User: The target is an HPF/RaiA family ribosome-associated protein from Actinomycetota.

Target sequence: MAWTVTVRVGSRVERERFDDLALALEAIEARGRELERTGPRETVNLRVRRFDPAQQVVARIELSGPERFIANVNGGVDVRGDGAVEAFEGRVRRRVIEQRKGESAYAALRRALSPG

Starting minibinder, 92 residues: MTLEEFLQEVKETLRRKLYEKAREVLKKNPNASLKKVDEEVSDKGWEIWENFQKKAMGLGGEFFRNLNETFLRYGGEVLAKILKEVDELQKQ

Where does the binder sit?

Advisor: Its second and third helices lie across an arginine-rich surface made mostly of strands and loops. All structures and binding outcomes here are computational estimates, and none has been measured.

User: What does p.Trp46Phe do in the binder's second helix?

Advisor: It is predicted to be damaging. Trp46 rests against target Arg8 and Arg60 and hydrogen-bonds to the Gly10 backbone. Phenylalanine is smaller and lacks the ring NH, which may explain the result, though the variant cannot be placed reliably. The starting design remains the current lead.

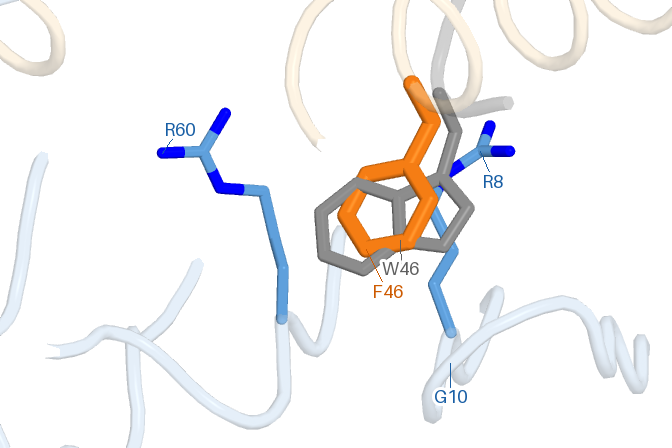
Close-up of p.Trp46Phe, with the old side chain gray, the new one orange, and target Arg8, Gly10 and Arg60 blue. These views use one predicted model apiece and draw its polar contacts as dashes; the text goes by what most predictions agree on, which may be fewer bonds.

User: And p.Gln53Ile/p.Leu72Lys?

Advisor: This variant ranks far lower, and its binding geometry is uncertain. Isoleucine cannot reproduce Gln53's hydrogen bond to the target's Val57 backbone, while lysine puts positive charge where Leu72, in helix three, meets target Arg94. Either could be responsible.

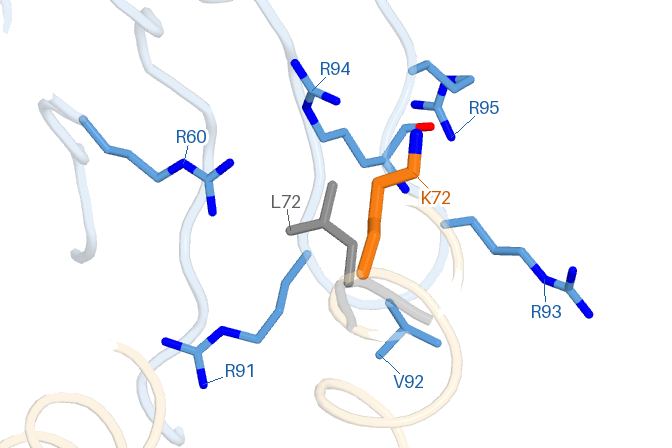
The p.Leu72Lys mutation overlaid on the earlier design's pose, near target Arg60, Arg91 and Arg94.

User: What about p.Gly61Asn/p.Phe64Val in helix three?

Advisor: The pair is computed to be favorable and becomes the current lead. Gly61 only grazes the target, whereas Asn61 hydrogen-bonds to the backbone of target Arg50 and Asp52. Val64 trades phenylalanine's contacts with target Phe51 and Gln56 for Gln55, whose backbone gains a hydrogen bond from binder Asn68. Neither mutation can be credited alone.

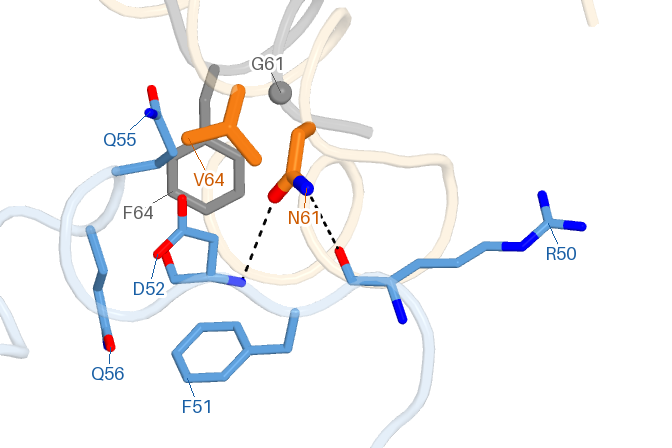
The p.Gly61Asn/p.Phe64Val mutations with target Arg50, Phe51, Asp52, Gln55 and Gln56.

User: How does p.Leu72Asp fare on that background?

Advisor: Predicted affinity increases, and the mutation is carried forward. Leucine simply leans against target Arg94, but aspartate forms salt bridges with Arg94 and Arg60. A negative charge appears to suit this basic patch, consistent with the poor showing of the lysine-containing variant.

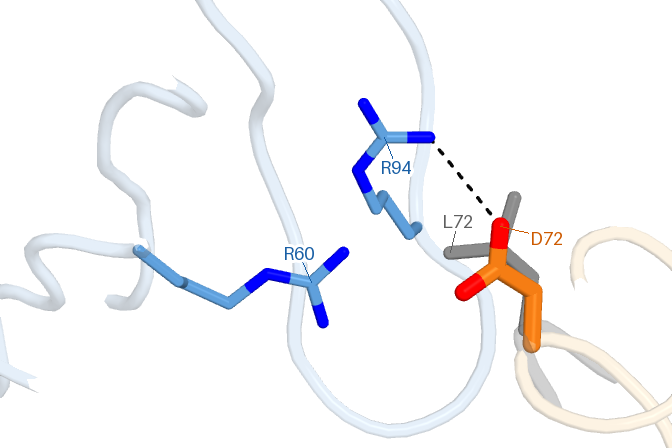
The p.Leu72Asp mutation with target Arg60 and Arg94.

User: What happens with p.Asp38Ser/p.Glu39Trp in helix two?

Advisor: Together they are predicted to be harmful. Asp38 loses its salt bridge to target Arg91, and Glu39 its bridge to target Arg15. Hydrogen bonds from binder Lys35 to target Thr4 and binder Ser42 to target Arg91 also disappear. Ser38 bonds to the target's Ala71 backbone and Trp39 lies against its Thr4, Arg15 and Ala71, apparently without compensating.

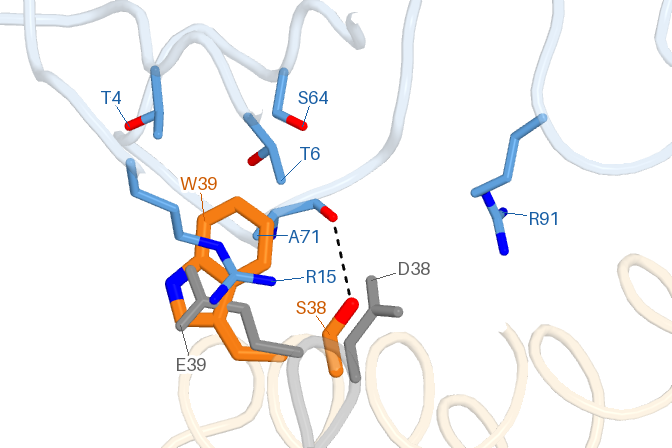
The p.Asp38Ser/p.Glu39Trp mutations with target Thr4, Arg15, Ala71 and Arg91.

User: And p.Glu39Asp?

Advisor: It is predicted to be tolerated, leaving the current lead unchanged. The shorter acid keeps the salt bridge to target Arg15, suggesting that charge matters more than length. Elsewhere, binder Arg65 meets target Gln55, and a hydrogen bond between the backbones of binder Asn61 and target Arg50, gained alongside Asp72, is lost.

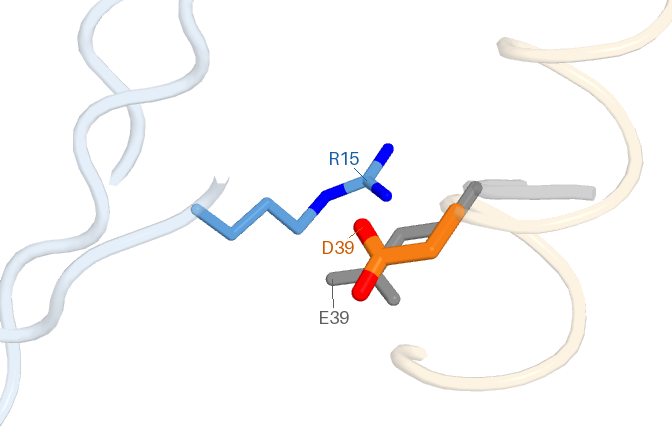
The p.Glu39Asp mutation beside target Arg15.

User: How about p.Glu39Arg/p.Asn61Gln?

Advisor: That combination ranks lower. Arg39 sets a like charge beside target Arg15 in place of a salt bridge, and binder Lys35 loses its bond to target Thr4. Gln61 still touches target Phe51 but gives up the bonds to Arg50 and Asp52. Both mutations plausibly contribute.

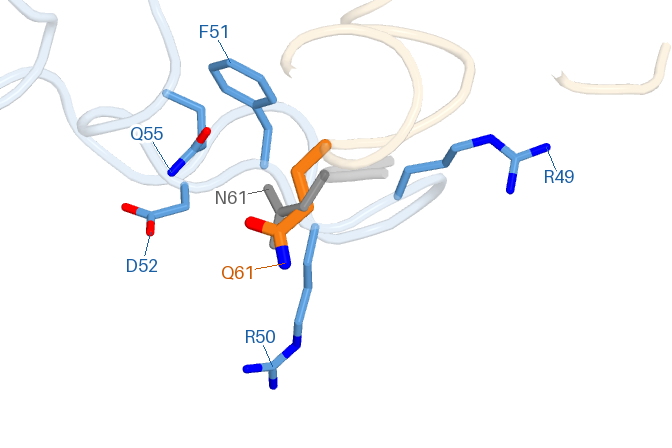
The p.Asn61Gln mutation with target Arg50, Phe51 and Asp52.

User: What does p.Leu59Tyr do at the end of helix two?

Advisor: It is predicted to be harmless, without displacing the current lead. Leu59 only brushes target Arg50, and tyrosine finds no consistent partner, so little seems to be at stake.

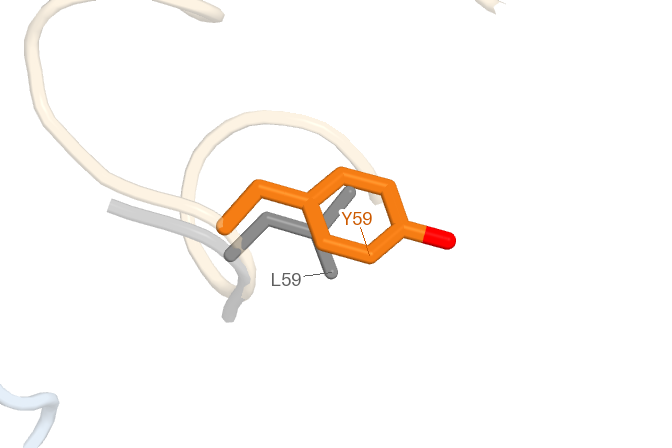
The p.Leu59Tyr mutation, with no target residue close enough to draw.

User: And p.Asn68Ser in helix three?

Advisor: Predicted affinity is about the same, so Asn68 stays. The shorter serine hardly reaches target Gln55 and loses the hydrogen bond to its backbone, which suggests that bond is dispensable.

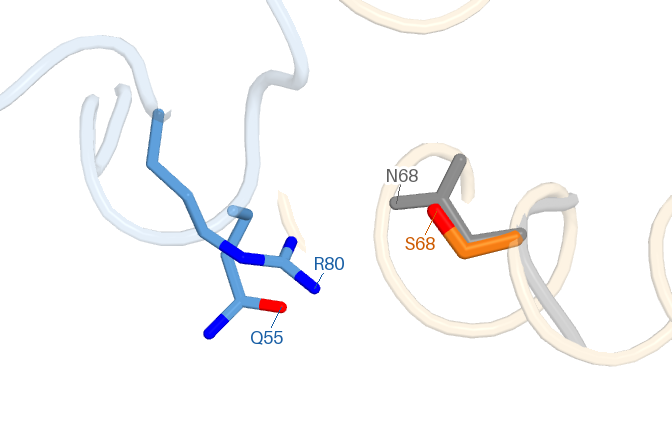
The p.Asn68Ser mutation with target Gln55 and Arg80.

User: What about p.Asn61Leu?

Advisor: This is computed to be unfavorable. Leucine is similar in size and contacts target Asp52 and Gln55, but the hydrogen bonds to the Arg50 and Asp52 backbone vanish. This target loop seems to prefer a polar partner for its exposed backbone.

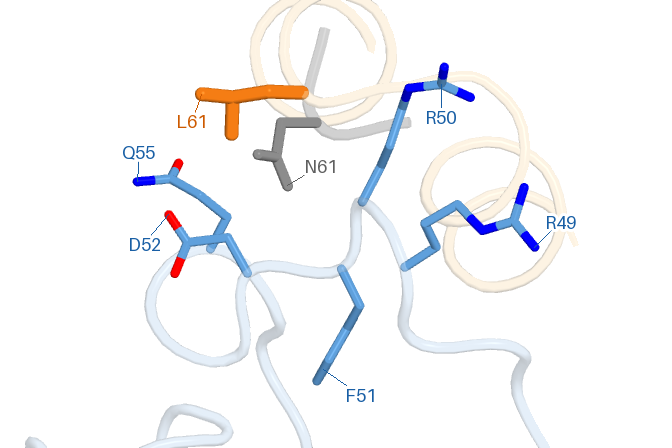
The p.Asn61Leu mutation with target Arg50, Phe51, Asp52 and Gln55.

User: How does p.Leu59Phe compare?

Advisor: It ranks about level with the current lead and is not kept. Like leucine, phenylalanine merely skims target Arg50, so the ring appears to add little.

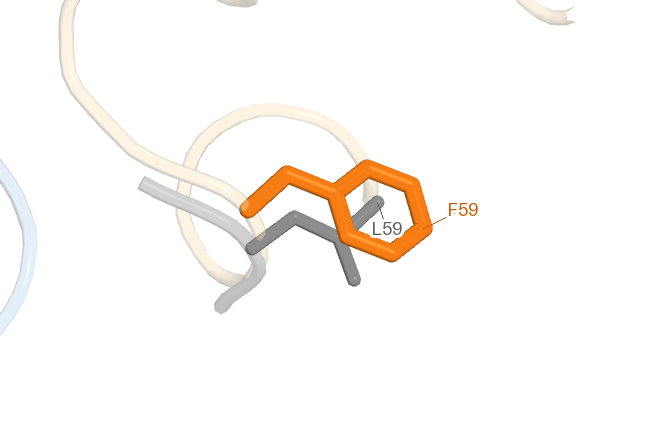
The p.Leu59Phe mutation, with no target residue within drawing range.

User: What happens with p.Asp43Trp in helix two?

Advisor: Predicted affinity decreases sharply. Asp43 forms salt bridges with target Arg8 and Arg15 and sits against Val13. The variant has no dependable bound arrangement, but losing the charge and adding a bulky ring between those arginines are likely causes.

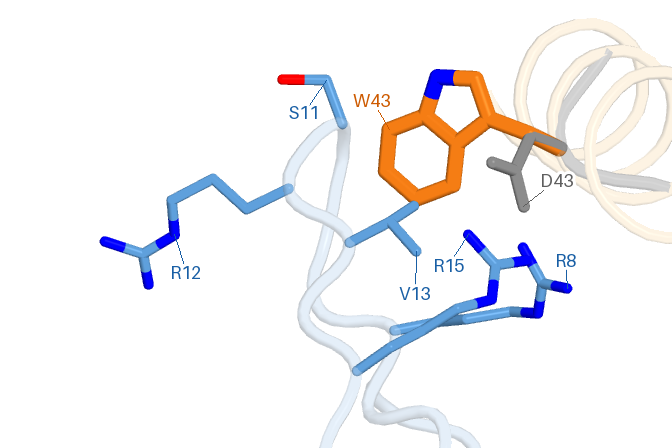
The p.Asp43Trp mutation overlaid on the earlier design's pose, near target Arg8, Val13 and Arg15.

User: And p.Leu59Ser?

Advisor: It is predicted to be tolerated, and Leu59 stays. Serine makes no lasting target contact, fitting a peripheral position. The backbone bond from binder Asn61 to target Arg50 drops out, as in several other neutral variants, so it probably contributes little.

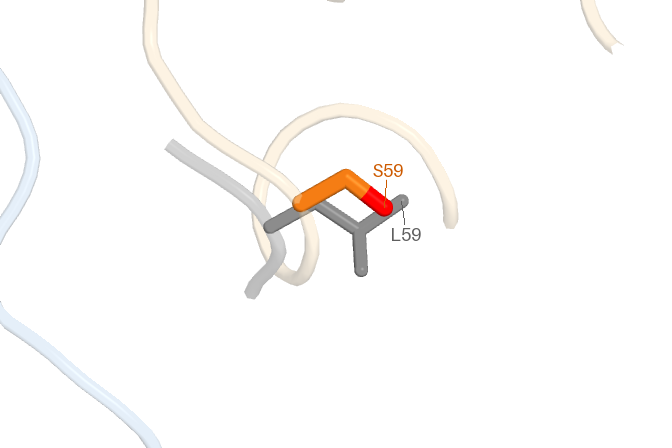
The p.Leu59Ser mutation, with no target residue near enough to show.

User: What does p.Gln53Leu do in helix two?

Advisor: The variant ranks lower. Gln53 nestles against target Gln56 and hydrogen-bonds to the Val57 backbone. Leucine cannot make that bond and scarcely meets Gln56, which also loses contact with binder Met57. The amide may hold this stretch of helix against the target.

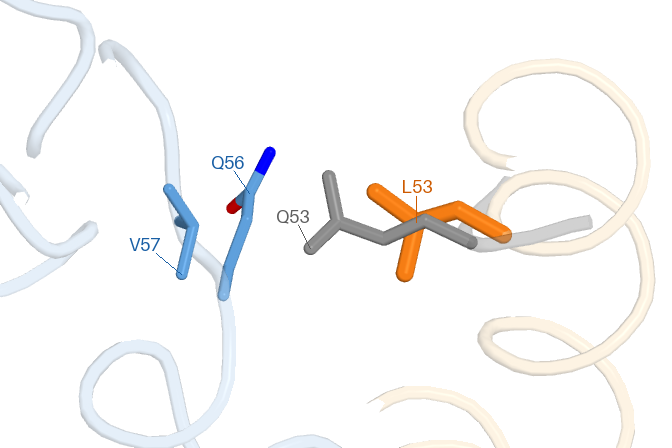
The p.Gln53Leu mutation with target Gln56 and Val57.

User: How about p.Asn68Asp/p.Ala80Leu in helix three?

Advisor: The pair is computed to be neutral and is not carried forward. Asp68 gives up the backbone bond to target Gln55 and makes only glancing contact with Gln55, Val57 and Arg80. Leu80 touches target Val92, as alanine already does.

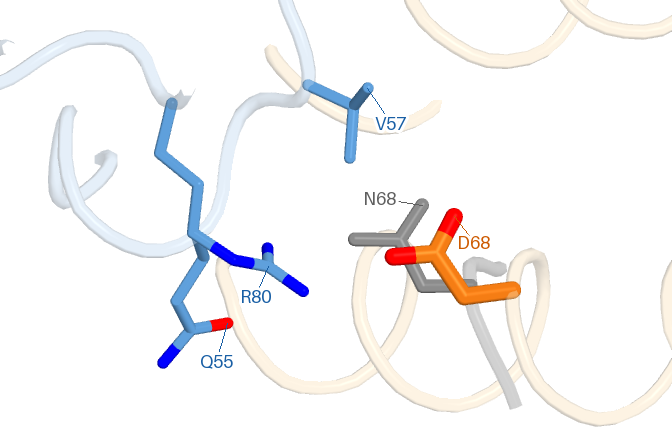
The p.Asn68Asp mutation with target Gln55, Val57 and Arg80.

User: And p.Glu50Met in helix two?

Advisor: It is predicted to be advantageous and becomes the current lead. Glu50 rests on target Gly10, while methionine only grazes Gly10 and Val57, so its own contacts do not explain the gain. The benefit may be indirect: binder Trp46 now also meets target Val57 and Ala59, and binder Trp49 reaches target Arg60.

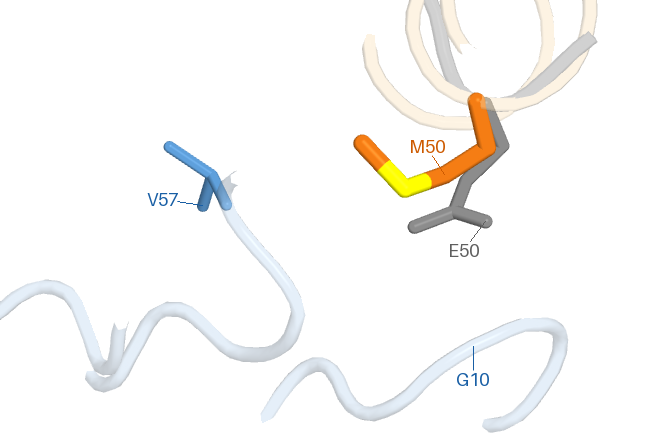
The p.Glu50Met mutation with target Gly10 and Val57.

User: Which design ranks highest overall?

Advisor: The one carrying p.Glu50Met/p.Gly61Asn/p.Phe64Val/p.Leu72Asp. It ranks far above the start, and its interface is predicted with confidence.

Final sequence: MTLEEFLQEVKETLRRKLYEKAREVLKKNPNASLKKVDEEVSDKGWEIWMNFQKKAMGLGNEFVRNLNETFDRYGGEVLAKILKEVDELQKQ

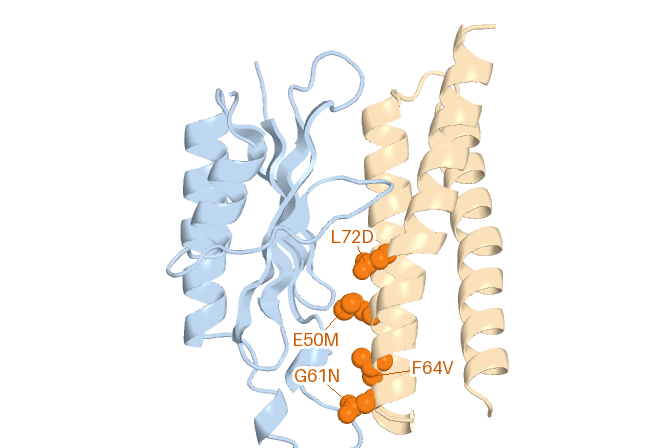
The whole final complex, with the target pale blue, the binder pale orange, and side chains that differ from the start as orange spheres.

User: What does this target want from a binder?

Advisor: The predictions favor acids facing its arginines: binder Asp38 at target Arg91, Glu39 or Asp39 at target Arg15, Asp43 at target Arg8 and Arg15, and Asp72 at target Arg94. In the middle, they favor binder Trp46 and Trp49 lying over target Val57 and Arg60, with methionine nearby at binder position 50. They also favor amides that bond to the target's backbone, namely binder Gln53 and Asn61, the latter accompanied by Val64.

Binder positions 59 and 68 appear permissive. The changes to avoid, according to the predictions, are a smaller ring at 46, a bulky neutral residue at 43, and leucine at 53 or 61. Positive charge at 39 or 72, and removal of the acids at 38 and 39, also look unfavorable, although that evidence comes only from paired mutations.